The target is a DUF4351 domain-containing protein from Desulfurococcaceae.

Target sequence: MRKLLTEYRLYFDKNGVLNSEGRKLLEEMLRFLIYEHPEYKPLASKTRKEPTLSNVIKLAEVFMSLEEVEELLSQNF

Starting nanobody, numbered sequentially along the chain: QVQLVESGGGLVQAGGSLRLSCAASGFTFSKYSMAWYRQAPGKEREWVAAIFVALRTTKYADSVKGRFTISRDNAKNTVYLQMNSLKPEDTAVYYCYVIRLGGYWGQGTQVTVSA

Predicted complex (target, then binder):
């Protein structure tokens, strides 16, 4: 998750959608998340179907505060 | 639907000042951090400044530090860029951007700085 947010220009296209490398990182994280927390299966399914920066951030907020998310995003500036 | 409308650009002499505005709608403005980007002819779009809501801080590209100031007015759903000591190198189309939402760009506002 942290790599997707700290280097999002490498993993998201110009429309804010994950590229193939970003989808690989997302899938690895989702397998771990669902194993530990199966209640997040609907959010994981939505993120797989619409792998936008907004949906990835909603997923990150499951285990990060907004301040932590903004700290990571700010590293792209 | 998210809309961003930039304004306040124009032609100005080097050393002059301009204030850009970005009127935002279609989302809860006060909950989202905002940024300014610019794009000069033949160049890639580059980040200029950001204002973060949760971190309560601003950040600037090195090329504009000390000259540009980002601010916002939540009551007006508007983000601003005050540009002082303008240089010809600042000539570009300026765009505002919603951090975390992504993918939404306004039409931009042209800033032209003559020598």
């Amino acid at each position: 998750m942290r790599k997707l947010l700290t280097e999002y220009r490498l993993y998201f296209d110009k429309n804010g959608v994950l590229n193939s490398e970003g989808r690989k990182l997302l899938e690895e994280m989702l397998r771990f998340l669902i194993y530990e927390h199966p209640e997040y299966k609907p959010l994981a399914s939505k993120t797989r179907k619409e792998p936008t920066l907004s949906n990835v951030i909603k997923l990150a907020e499951v285990f990060m505060s907004l301040e932590e998310v903004e700290e990571l995003l700010s590293q792209n500036f | 639907q998210v809309q961003l409308v930039e304004s306040g650009g124009g032609l100005v002499q080097a050393g002059g000042s301009l204030r850009l505005s970005c009127a935002a709608s279609g989302f809860t403005f006060s909950k989202y951090s905002m940024a300014w980007y610019r794009q000069a002819p033949g160049k890639e779009r580059e980040w200029v400044a950001a204002i973060f809501v949760a971190l309560r801080t601003t950040k600037y590209a090195d090329s504009v530090k000390g000259r540009f100031t980002i601010s916002r007015d939540n009551a007006k759903n508007t983000v601003y860029l005050q540009m002082n000591s303008l240089k010809p190198e600042d000539t570009a189309v300026y765009y505002c951007y919603v951090i975390r939402l992504g993918g939404y760009w306004g039409q931009g506002t042209q800033v032209t700085v003559s020598a």

Nothing here was measured: every structure and every effect on binding is a model's prediction.

## Proline and glycine in CDR2

What do A54→P and L55→G do to the starting nanobody, our first incumbent? Predicted affinity falls sharply. Binder A54 rests against target L66, E67 and E70, and both it and binder L55 hydrogen-bond to target E70 through their backbones. The mutant cannot be placed reliably, so the cause is an inference. Proline has no backbone NH to donate, and glycine removes the side chain that lies against target E70 and E71.

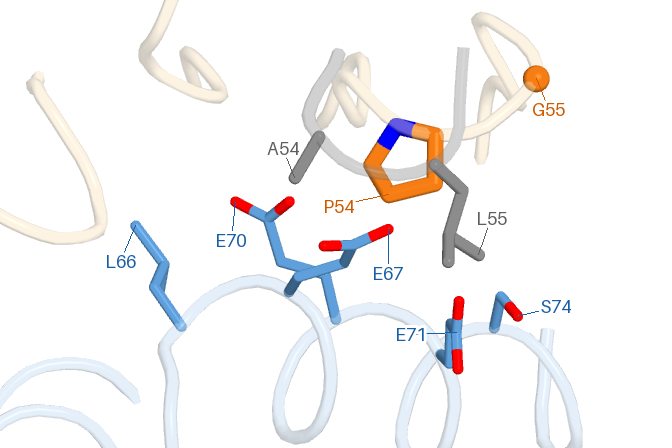
A54→P and L55→G near target L66, E67, E70 and E71, with old side chains in gray, new ones in orange and target residues in blue. Here and below, any dashes link polar atoms that lie close in one sampled model; the description keeps to bonds found in a majority of the models.

## A swap in each of two loops

How about F52→Q with R100→I? The pair is computed to be strongly unfavorable. Binder F52 covers target E70, S74 and F77, while binder R100 lies along target I57 and L66 and forms a salt bridge with E61. No dependable pose emerges, and losing either the ring or the charge could be responsible.

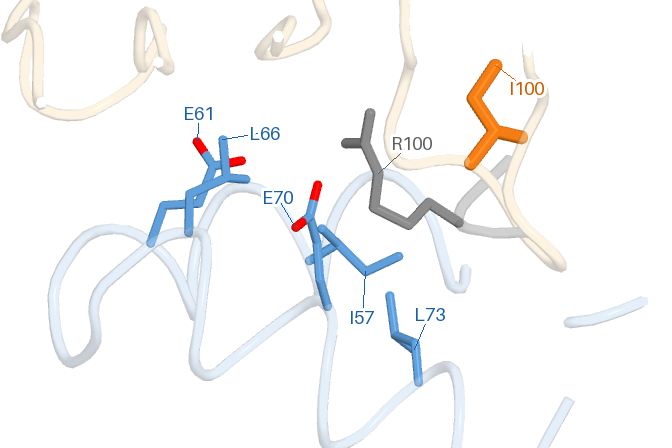
R100→I among target I57, E61, L66, E70 and L73.

## Rings at 54 and 101

What happens with A54→F and L101→Y? Predicted binding is weaker. Binder A54 sits against target L66, E67 and E70, whereas binder L101 only grazes target S54. The model cannot place the mutant with confidence, so the contacts do not reveal which ring is at fault.

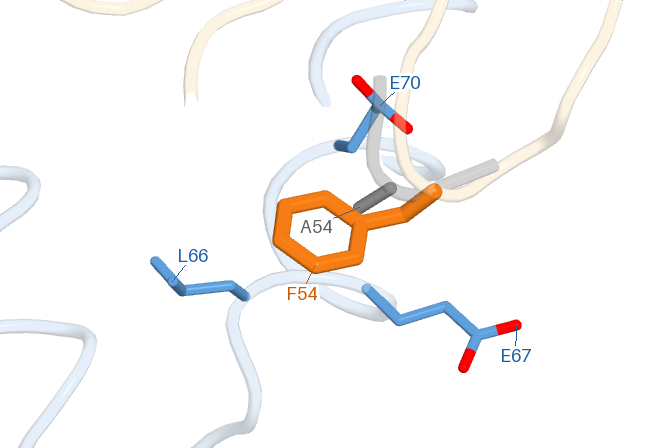
A54→F beside target L66, E67 and E70.

## Proline and isoleucine in CDR2

What if A54→P is paired with L55→I? This is predicted to destabilize the complex greatly. Binder position 55 stays hydrophobic, yet the pose is again uncertain. The shared proline is the natural suspect, since it could break the backbone hydrogen bond to target E70, but it is never tested alone.

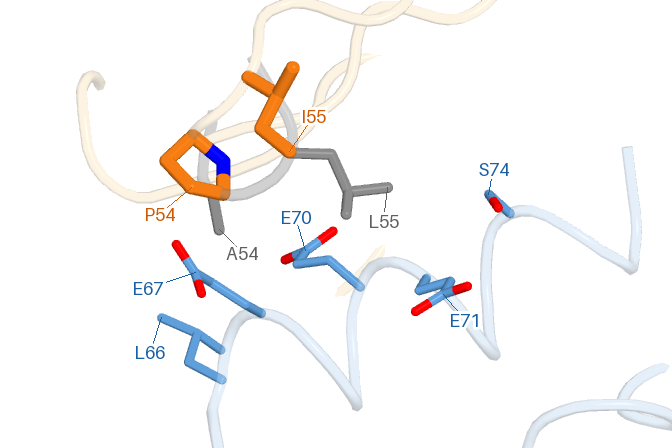
A54→P and L55→I near target L66, E67, E70 and E71.

## Glutamine at 100

How does R100→Q fare? Predicted affinity rises, and this mutant becomes the incumbent. The CDR3 residue gives up its salt bridge to target E61 and its contact with L66, but stays against I57 and now hydrogen-bonds to E70.

Elsewhere, binder Y37 meets target F77 and the backbone of binder V53 bonds to target E70, while binder L55 leaves target E71. A neutral amide joining the network around E70 appears to be worth more than the salt bridge.

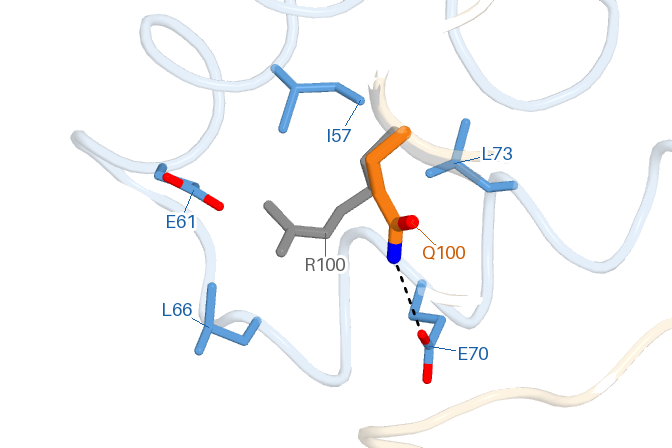
R100→Q among target I57, E61, L66, E70 and L73.

## Histidine at 55, alanine at 59

With Q100 in place, what comes of L55→H and K59→A? Predicted binding is much weaker. In the incumbent, L55 touches target E70 and bonds to it through the backbone, and binder K59 hydrogen-bonds to the backbone of target S74. Either attachment may be disturbed, but there is no trustworthy pose to check.

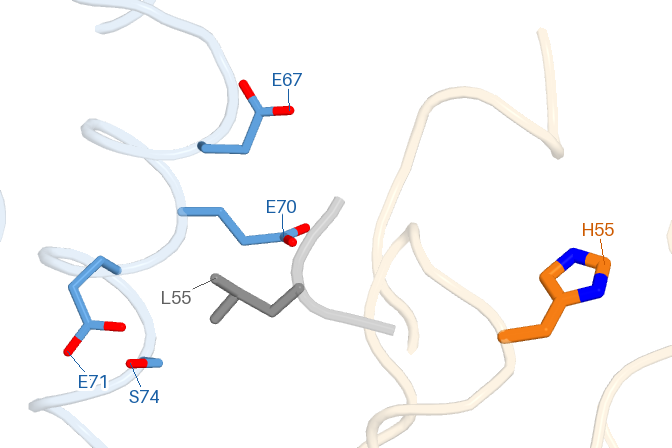
L55→H laid onto the incumbent's pose, near target E67, E70, E71 and S74.

## Leucine at 59

And K59→L by itself? The swap is predicted to be very harmful. Leucine's side chain cannot donate the hydrogen bond that lysine offers the backbone of target S74. The mutant's pose is unresolved, but this single change suggests that the long, charged side chain matters.

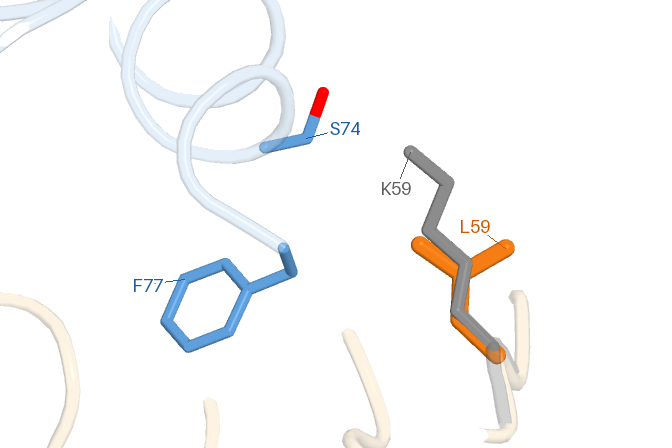
K59→L laid onto the incumbent's pose, beside target S74 and F77.

## Arginine in CDR1

Does K31→R make a difference? Predicted affinity is essentially unchanged, and the swap is not kept. Neither side chain makes lasting contact with the target, which likely explains the indifference. Binder L55 regains its contact with target E71 to no evident benefit.

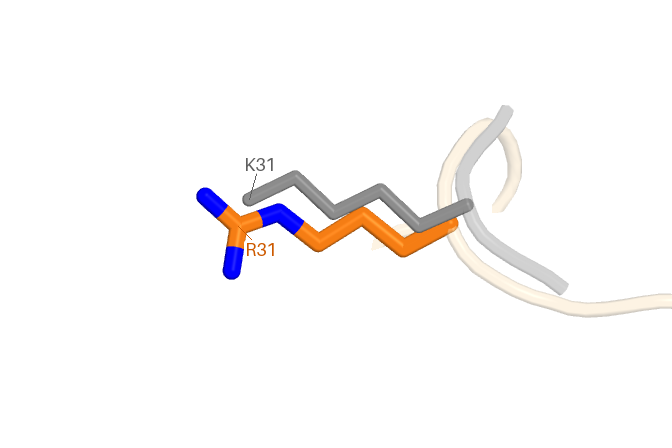
K31→R, with no target residue close enough to draw.

## Positions 99 and 103 in CDR3

What follows from I99→L and G103→P? Together they are computed to be unfavorable. Binder I99 leans on target F77, but leucine there only brushes target L53, S54 and I57. Binder position 103 remains marginal, skimming target N15.

The nanobody also shifts. Its Y37 leaves target F77, and its V53 and K59 lose their hydrogen bonds to target E70 and S74. New packing, including binder A50 on target F77, apparently fails to compensate. Either swap could drive the movement.

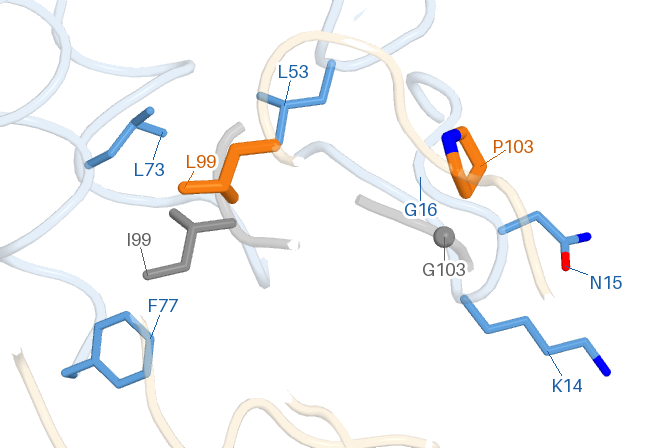
I99→L and G103→P with target K14, N15, G16, L53, L73 and F77.

## Basic side chains at 31 and 53

What about K31→R together with V53→K? The pair is predicted to be harmless but no help, so the incumbent stays. Binder R31 still has no steady partner, and binder K53 makes the same backbone hydrogen bond to target E70 as valine. A contact made through the backbone plausibly leaves the side chain free to vary.

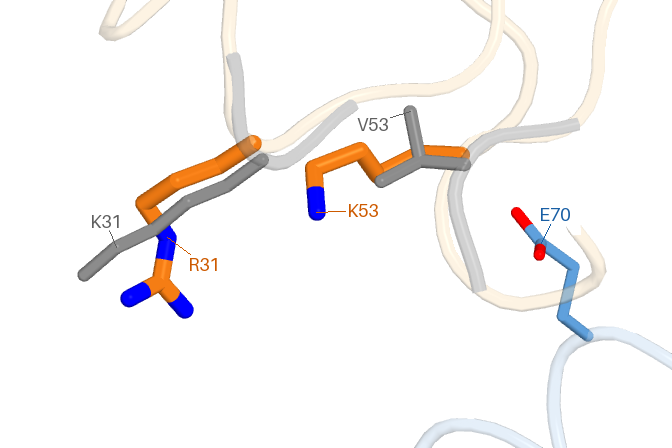
V53→K and K31→R, with target E70.

## Branched side chains at 53 and 102

Do V53→I and G102→V change the picture? Predicted binding holds about level, and neither is carried forward. Where glycine hardly reaches target L53, binder V102 nestles against target Y8, G16 and L53. However, binder positions 53 and 100 lose their hydrogen bonds to target E70, and binder Y37 leaves target F77. The gains and losses may cancel.

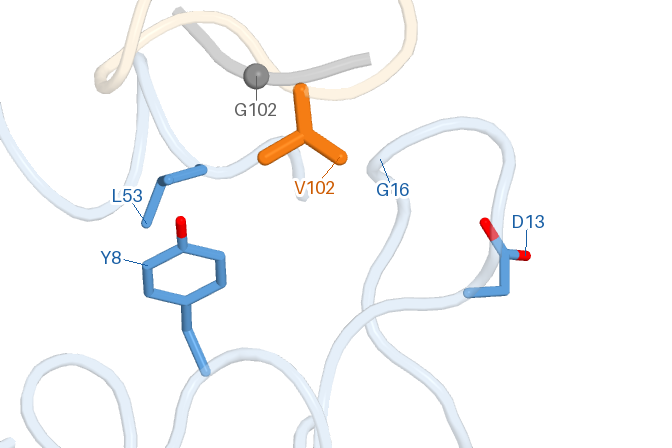
G102→V near target Y8, D13, G16 and L53.

## Leucine at 100

What does Q100→L do? Predicted affinity drops steeply. Binder Q100 both touches target I57 and hydrogen-bonds to target E70, and leucine could supply only the packing. With no reliable pose to inspect, a reasonable guess is that a purely greasy side chain is a poor neighbor for that carboxylate.

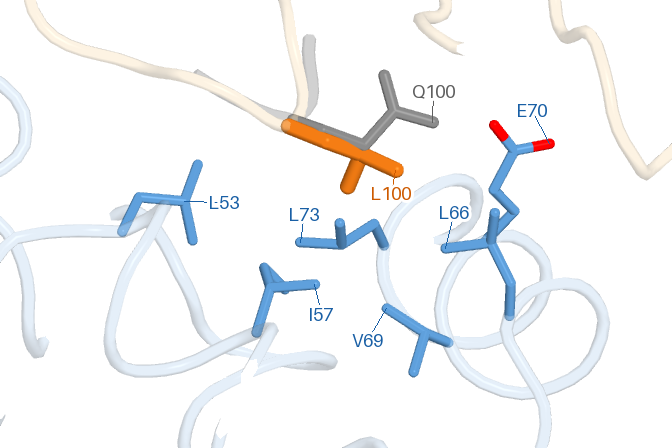
Q100→L among target L53, I57, L66, V69, E70 and L73.

## Neighboring swaps in CDR3

How do Q100→I and L101→Y perform? They are computed to be highly unfavorable. Isoleucine also lacks the amide that bonds to target E70, while the incumbent's L101 makes only glancing contact with target L53 and S54. No clear pose results. The outcome echoes Q100→L, although the tyrosine may contribute.

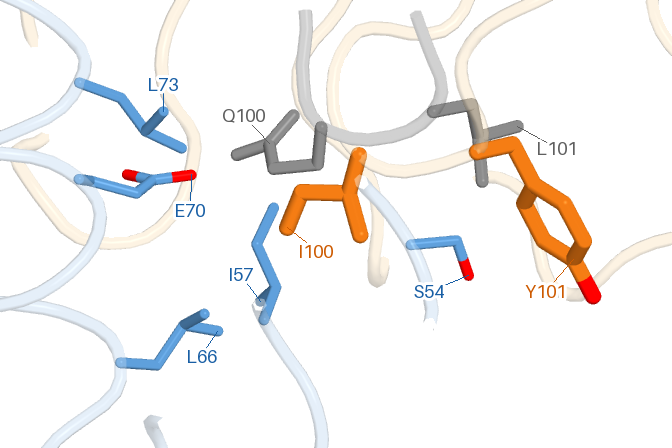
Q100→I and L101→Y near target S54, I57, L66, E70 and L73.

## Valine at 54

Where does A54→V lead? It is predicted to be neutral and is not adopted. Valine keeps alanine's packing against target L66, E67 and E70, along with the backbone hydrogen bond to E70, though neighboring binder V53 loses its own. The site seems to have room for more than a methyl group.

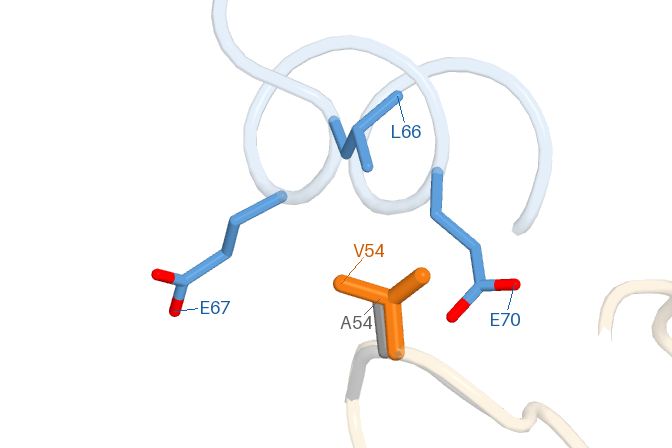
A54→V beside target L66, E67 and E70.

## Serine at 100

What is the effect of Q100→S? Predicted binding weakens. Serine makes only faint contact with target L53, S54 and I57 and no hydrogen bond to E70, and binder Y37 slips off target F77. Polarity alone seems insufficient here, probably because the side chain also needs reach.

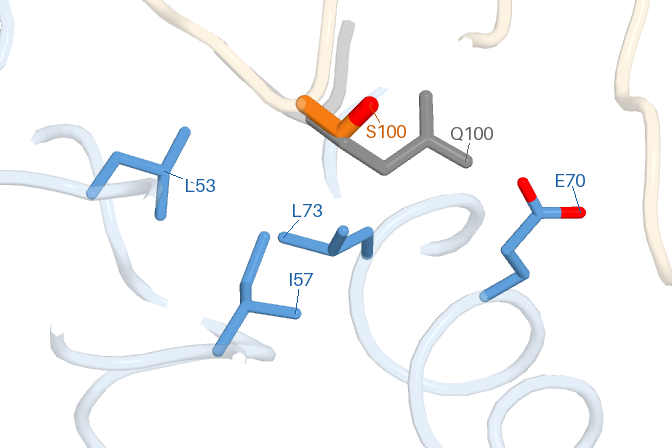
Q100→S among target L53, I57, E70 and L73.

## Lysine at 53, tyrosine at 54

What happens when V53→K joins A54→Y? The pair is predicted to stabilize the complex greatly, and both swaps enter the incumbent. The new residues keep the same partners: both backbones bond to target E70, and binder Y54 lies against target L66, E67 and E70.

The pose, however, shifts. Binder Y32 and Q100 now pack against target L66, and Q100 hydrogen-bonds to its backbone. In exchange, binder Y37 leaves target F77, binder L55 stops packing against target E70, and binder K59 releases target S74. Since V53→K does little alongside K31→R, tyrosine is the likelier driver, but it is never tested alone and the swaps may cooperate.

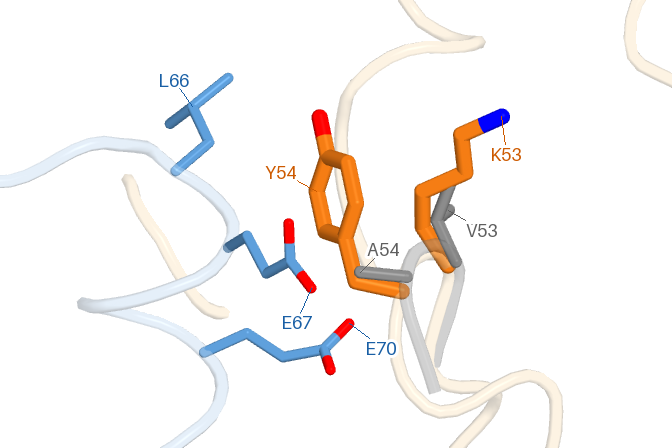
A54→Y and V53→K beside target L66, E67 and E70, with the old binder laid onto the new pose.

## Tryptophan at 54

How does Y54→W compare? Predicted affinity falls, so tyrosine stays. Tryptophan keeps the same contacts with target L66, E67 and E70, but the nanobody moves. Binder Y32 loses target L66, binder I99 loses target L73, and binder K53 loses its backbone bond to target E70. Binder L55 gains packing on target E70 and E71, and binder Q100 on target I57. The larger ring may nudge the loops into a poorer overall fit.

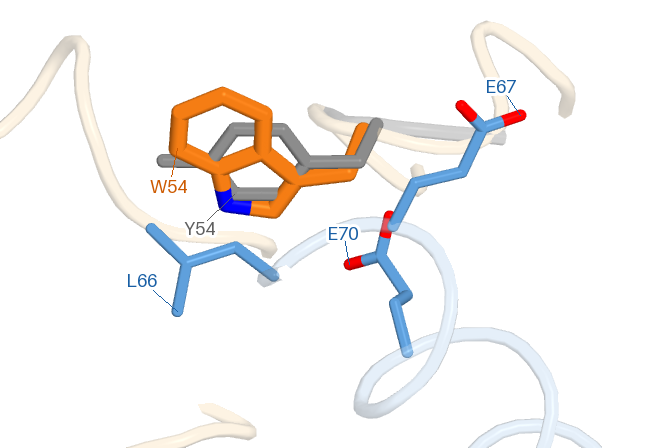
Y54→W beside target L66, E67 and E70, with the old binder laid onto the new pose.

## What this target wants

The best design carries V53→K, A54→Y and R100→Q. Its predicted binding is much stronger than the starting nanobody's, with moderate confidence in the modelled interface.

Final sequence: QVQLVESGGGLVQAGGSLRLSCAASGFTFSKYSMAWYRQAPGKEREWVAAIFKYLRTTKYADSVKGRFTISRDNAKNTVYLQMNSLKPEDTAVYYCYVIQLGGYWGQGTQVTVSA

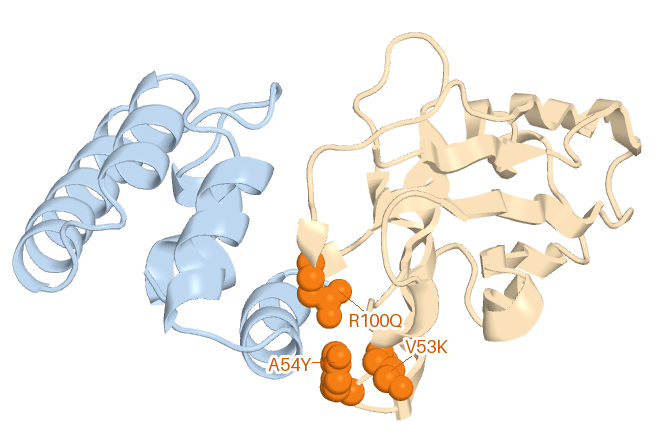
The whole final complex, with the target in pale blue, the binder in pale orange and the side chains that differ from the start as orange spheres.

The predictions favor a binder that surrounds target E70, on a helix, with hydrogen bonds and covers the hydrophobic residues nearby. Binder S33 and the backbones of K53, Y54 and L55 supply those bonds. Binder Y32, Y54 and Q100 cover target L66, while binder W47, F52 and I99 gather around target F77, with I99 also reaching target L73.

At binder position 100, they favor a polar side chain with reach. Glutamine, which ends up bonded to the backbone of target L66, beats arginine, serine and leucine. At 54 they favor tyrosine, in company with K53, over alanine or tryptophan. At 59 they favor keeping lysine, which in the final pose bonds to the backbone of target F77. Binder positions 31 and 53 appear tolerant of the swaps tried.

The clearest things to avoid are leucine at binder position 59 or 100 and serine at 100. Proline at 54, tyrosine at 101 and replacements for F52, L55 or I99 also deserve caution, though each is predicted to be harmful in a pair and never tested alone.